# Tuning a minibinder against an LprI-like protein

The target is a lysozyme inhibitor LprI-like N-terminal domain-containing protein from Gammaproteobacteria.

Target sequence: MKIRVALLLVLLLPFSSHAQEFVEKPINKFPTLADFSSVSEFENNINEYVQECLYNSGGGSLVRRCFVSYELWDRELNHYYQLLYKSSDESTKKLLIMSQRSWLKSRDDTIQFNSHLLDDKYNKQGTMYLAMRADEVNTIISPIIKNRALLLKMWFELKGNH

Starting minibinder: SPREEFDDLLALFVAFFKNGNFKGARSIMKLIRSAARASGDPDVISVAERLAAKAASANSPESLREVDELLRELYDLYERVME

This is the structural model for those sequences.
Amino acid sequence: MKIRVALLLVLLLPFSSHAQEFVEKPINKFPTLADFSSVSEFENNINEYVQECLYNSGGGSLVRRCFVSYELWDRELNHYYQLLYKSSDESTKKLLIMSQRSWLKSRDDTIQFNSHLLDDKYNKQGTMYLAMRADEVNTIISPIIKNRALLLKMWFELKGNH
Amino acid sequence: SPREEFDDLLALFVAFFKNGNFKGARSIMKLIRSAARASGDPDVISVAERLAAKAASANSPESLREVDELLRELYDLYERVME
């Protein structure tokens, strides 16, 4: 995927004498879910980043990198899994590990099936079709990660009233 | 090339529109419409205008599918015209 549209967009944006380039934010530099009073505020913060990233991406392959929702929810999922694991006795840890393994298997099988359907739907070459595919993957798969993260958070909160 | 540039504009529109950046999407649509007019093909122009109108009012699953259908139609048509 080429970045030719990126050059056109840079030329169309207001020029300044010291134009600053957008730098992708590492996942570990984003605020955590706990930093917000609600899931909606956490997701609004993600969406603000996505919009800024898109404005500065210029199209092409960089557009796909703007969609950080999956990675941020995966970070939250792993965080609450670890909190729940550390707060659990050995018998509870064994059950938690079994639950997580089953979910990971289901996640992977779901991603594989979705990929199969999307390959059929988006079987043409072109930057537009790659963008449509990437957006649809994010739309379908990201909520699956979010829902597991929130479940693990709920389980941790259920246990931890100290 | 004009074909690759148009393809990139459609990709950017998809990214903005699908992620709720309607200001960005409208800005890109102006560029798409300009490129369509530059093609000189009345069918390309007509599809681009219909896409712009549908995207401006899309708020339901059905209307969003119609936007996707128009995007695919515009892509295929422009590719053929600019062959």

All structures and outcomes here are computed predictions, and none has been tested experimentally.

1. V14Y+F16Y, in the binder's first helix, is predicted to improve binding. V14 rests against the target's A131 and M132, whereas the longer Y14 keeps M132 and hydrogen bonds to D135. Y16 covers target L54 and Y55 as the phenylalanine did, and binder K18 gains a salt bridge to D135. The new polar contacts may help, but neither change is tested alone. This design becomes the current lead.

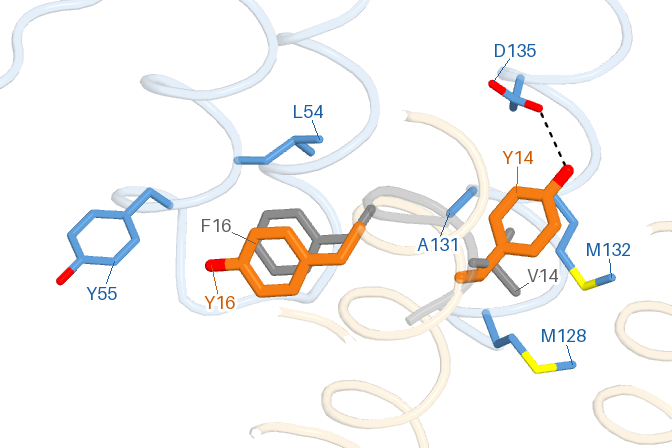
V14Y+F16Y, with old side chains in gray, new ones in orange and target residues, including L54, Y55, M132 and D135, in blue. Throughout, dashed lines are the polar contacts of just the one model drawn; the description keeps to bonds found in a majority of the models.

2. R72M, in the binder's fourth helix, leaves predicted binding about the same. Methionine keeps the arginine's contacts with target Y129 and M132 and adds Y122, as suits a flexible, nonpolar chain. Elsewhere, binder K18 loses its salt bridge and N21 its hydrogen bond to target Q51, perhaps offsetting the gain. The current lead stays.

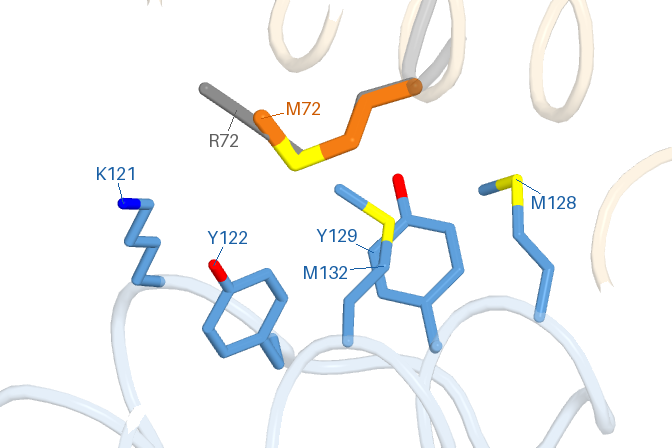
R72M near target Y122, Y129 and M132, with the old binder laid onto the new pose.

3. V81A, near the end of the fourth helix, is predicted to neither stabilize nor destabilize the complex. Neither side chain makes lasting contact with the target, which probably explains the indifference. The change is dropped.

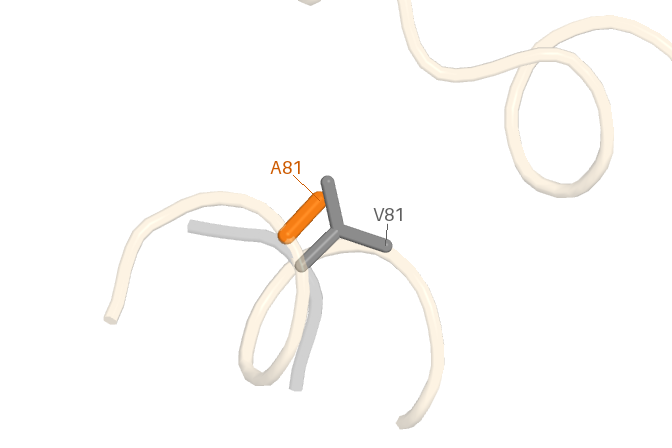
V81A, with no target residue close enough to draw.

4. Y14V+R72E is predicted to impair binding. Valine returns to target A131 and M132, giving up the hydrogen bond to D135, while E72 keeps Y129 but loses M132. A shorter, negatively charged side chain may suit this largely nonpolar patch poorly, though the two effects cannot be separated. Neither change is kept.

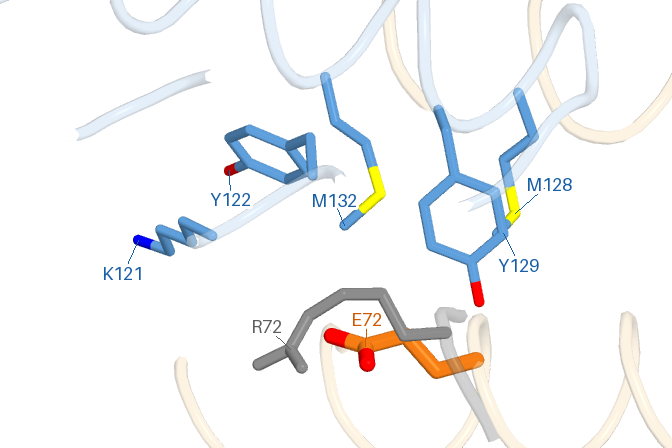
R72E beside target Y122, Y129 and M132.

5. With Y14K+R72A, the prediction is a greatly destabilized complex. The binder cannot be placed reliably, so there are no new contacts to read. In the current lead, Y14 and R72 both lie against target M132, and replacing one with a charge and the other with a small methyl group plausibly leaves it poorly covered. The pair is discarded.

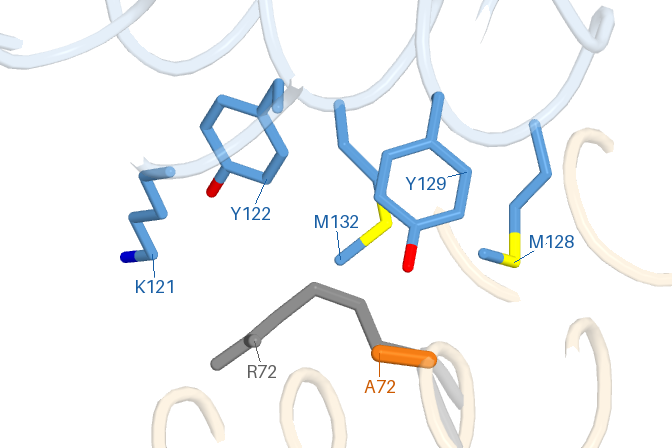
R72A near target Y129 and M132, with the variant laid onto the earlier design's pose.

6. A11K+L12Y+Y14F+Y16W, all in the first helix, is predicted to impair binding severely. K11 retains the alanine's contacts with target T127 and M128, but Y12 leaves G59 and only grazes S57. F14 lacks the hydroxyl that bonded to target D135, and W16 holds Y55 but loses L54. Binder N19 and N21 also lose their hydrogen bonds to target Q51. The added bulk may keep the helix from seating well, and the current lead stands.

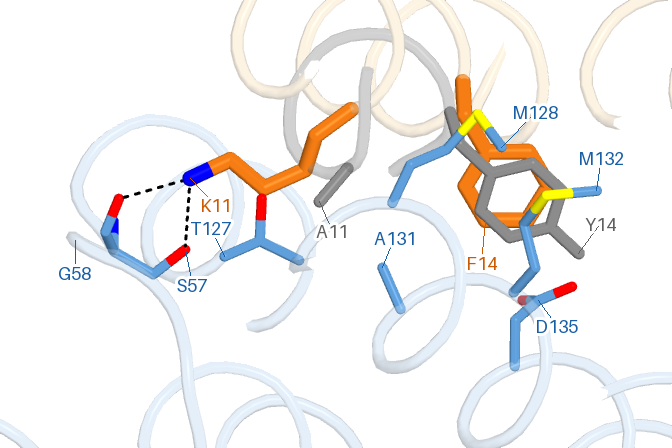
A11K and Y14F with target T127, M128, A131, M132 and D135.

7. D68V, in the fourth helix, makes no appreciable difference to predicted binding. Valine touches target M132 as the aspartate did. A nonpolar partner might seem better for methionine, but the pose shifts and binder L71 gains M132 while R72 loses it, apparently an even trade. The change is not carried forward.

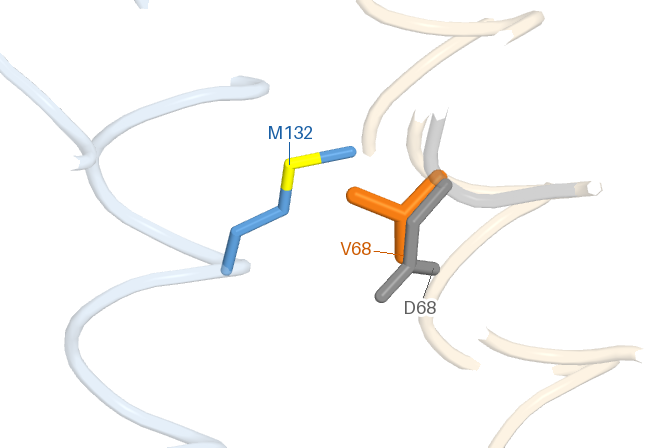
D68V beside target M132, with the old binder laid onto the new pose.

8. Predicted stability is roughly unchanged by R3L+Y14V+K30P+R72M. Binder positions 3 and 30, in the first and second helices, have no sustained target contact before or after. M72 again adds target Y122, and binder A15 and N19 pick up V63 and F67. Against that, the hydrogen bond and salt bridge to target D135 disappear. Added packing may balance the lost polar contacts, and the current lead remains.

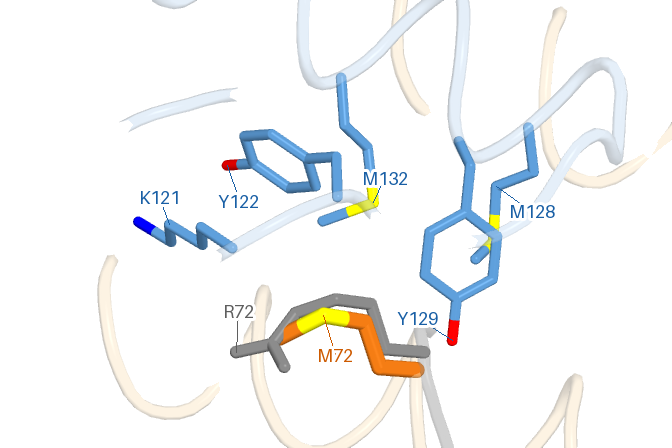
R72M among target Y122, Y129 and M132.

9. Y14T+R72Y is predicted to destabilize the complex sharply. No dependable arrangement of the two proteins emerges, so contacts cannot explain the result. Threonine is small and polar, and tyrosine is less flexible than arginine, so either could fit poorly around target M132, which both old residues touch. Both changes are dropped.

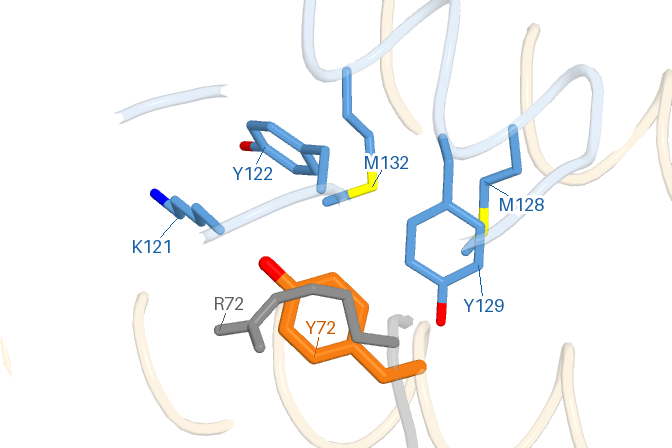
R72Y with target Y122, Y129 and M132.

10. L10F+K18I+N21L+R72E is predicted to impair binding greatly, and the binder's position becomes uncertain. Isoleucine cannot form K18's salt bridge with target D135, nor can a leucine side chain replace the hydrogen bond from loop residue N21 to Q51. The other changes alter residues that lie against target M128, Y129 and M132. Any of these could contribute, and none is kept.

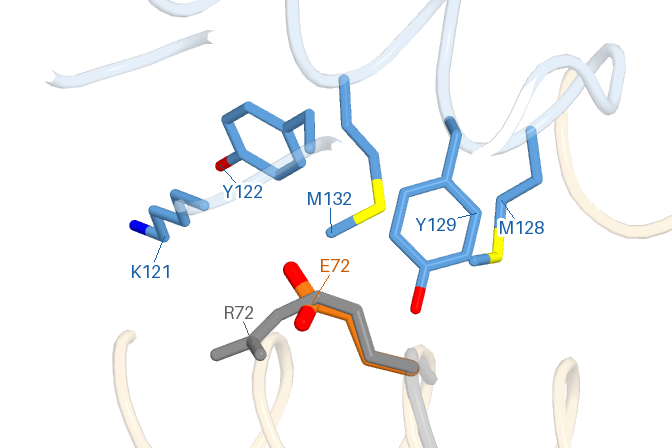
R72E near target Y129 and M132, with the variant laid onto the earlier design's pose.

11. For A15M+R72S+Y75E+D76M, the prediction is a heavily destabilized complex. In the first helix, M15 extends beyond the alanine's contact with target L54 to V63, F67, A131 and D135. However, the pose shifts and the fourth helix loses much of its hold. S72 only brushes the target, E75 gives up K124 and G126 despite a new hydrogen bond to Y129, and M76 forfeits the salt bridge to K124. These losses probably outweigh anything M15 offers, and the current lead stays.

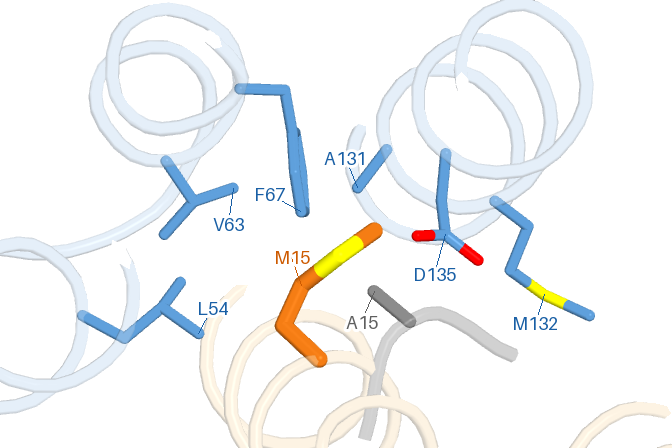
A15M with target L54, V63, F67, A131 and D135.

12. K18G+N19T+D68G+R72M is predicted to improve binding greatly. In the first helix, T19 hydrogen bonds to target Q51 and sits against F67, where N19 had a backbone hydrogen bond to Q51 and touched L54. M72 adds target Y122, and binder L12 and A15 gain L54 and F67, respectively. G18 and G68 hardly reach target D135 and M132, and D135 loses both the salt bridge and its hydrogen bond to binder Y14. Removing charged side chains may let the nonpolar surfaces settle together. Since R72M alone was neutral, the gain seems to need at least one of the other changes. This design becomes the current lead.

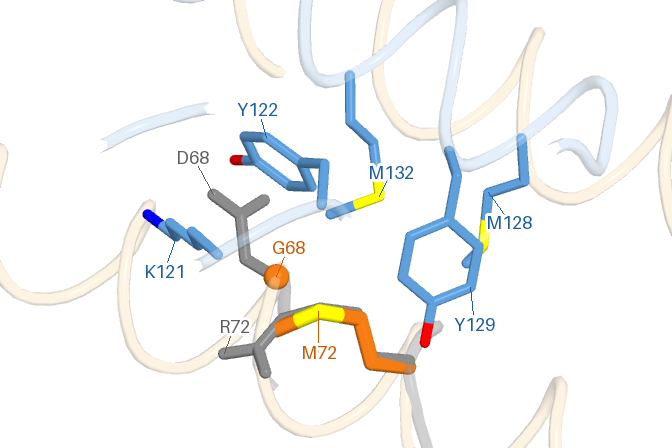
R72M and D68G near target Y122, Y129 and M132.

13. Y14V+Y75Q is predicted to destabilize the complex. V14 trades target D135 for A131 while keeping M132. In the fourth helix, Y75 spans target K124, G126, M128 and Y129, but glutamine reaches only M128 and Y129. Losing the broad aromatic ring is a plausible cause, although this step alone cannot show it. The pair is set aside.

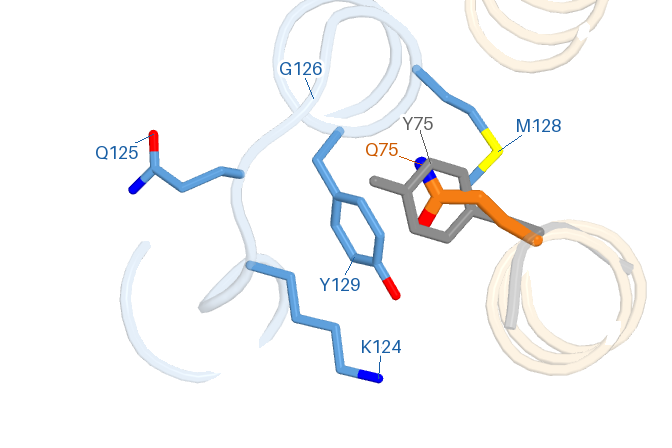
Y75Q beside target K124, G126, M128 and Y129.

14. D7S+Y16V, in the first helix, is predicted to impair binding badly. Serine preserves the aspartate's hydrogen bonds to the backbone of target T127 and M128 and adds another to T127, but no longer packs against G126 and T127. V16 scarcely reaches target L54, which Y16 covered, and binder L12 loses L54 too. Hydrogen bonds apparently cannot make up for thinner packing at these sites. The current lead holds.

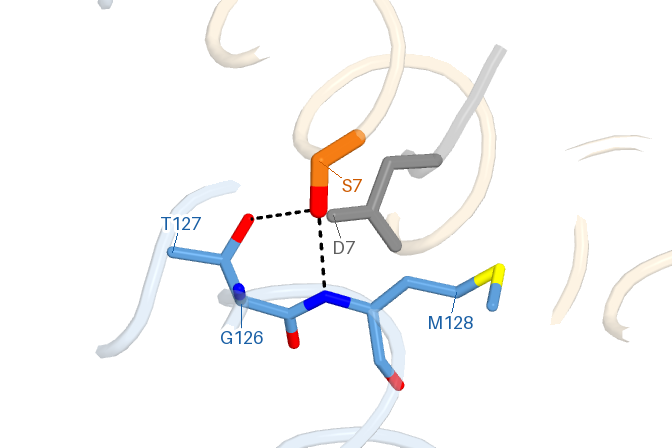
D7S with target G126, T127 and M128.

15. Y14V alone is predicted to improve binding. In the current lead, Y14 touches target M132 and D135 but no longer makes its hydrogen bond. Valine instead nestles against A131 and M132, and binder L71 gains M132, although binder A11, L12 and A15 lose some packing. With the tyrosine's hydroxyl no longer bonded to D135, a compact nonpolar residue may be the better fit. The result also points to Y75Q as the harmful change in step 13. Y14V is kept.

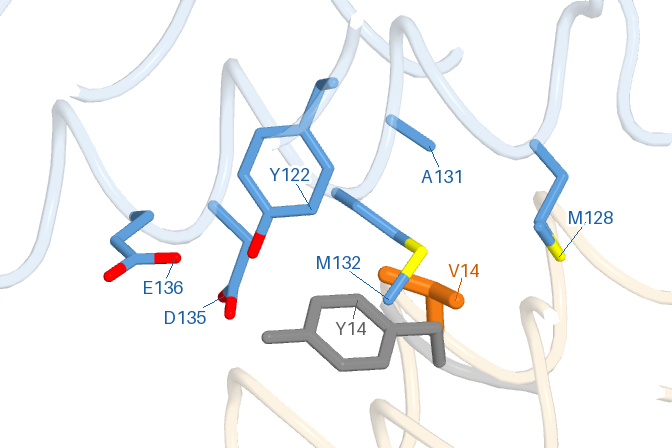
Y14V near target A131, M132 and D135.

The best design overall comes from step 15. It differs from the start by F16Y+K18G+N19T+D68G+R72M, has a confidently modelled interface and is predicted to bind far better.

Final sequence: SPREEFDDLLALFVAYFGTGNFKGARSIMKLIRSAARASGDPDVISVAERLAAKAASANSPESLREVGELLMELYDLYERVME

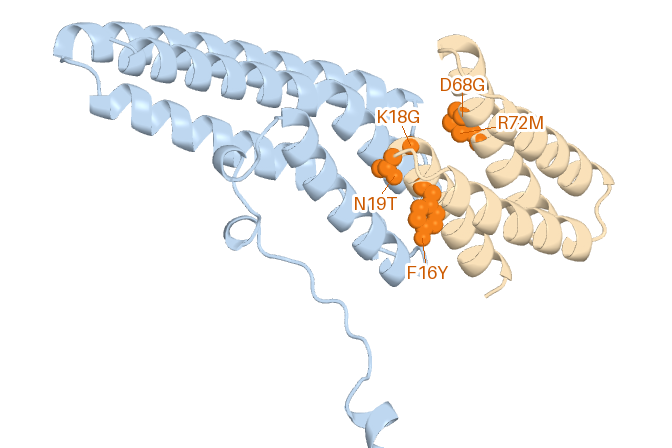
The final complex, with the target in pale blue, the binder in pale orange and side chains that differ from the start as orange spheres.

The predictions favor a binder that covers target M128, Y129, A131 and M132 with nonpolar and aromatic side chains: leucines at 10 and 71, a compact valine at 14, a flexible methionine at 72 and a tyrosine ring at 75. Binder L12, A15 and Y16 cover a second patch at target L54. Polar contacts complete the interface, with binder D7 bonding to the backbone of T127 and M128, T19 and N21 bonding to Q51, and D76 pairing with K124. Glycines at 18 and 68 are supported only in combination with T19 and M72.

The clearest thing to avoid is replacing the ring at binder position 75 with a smaller polar side chain. The predictions also disfavor combinations that shrink 7 and 16, crowd the first helix with bulky residues, or put a short, acidic or aromatic residue at 72. Position 14 appears to depend on its neighbors, so it is worth revisiting whenever they change.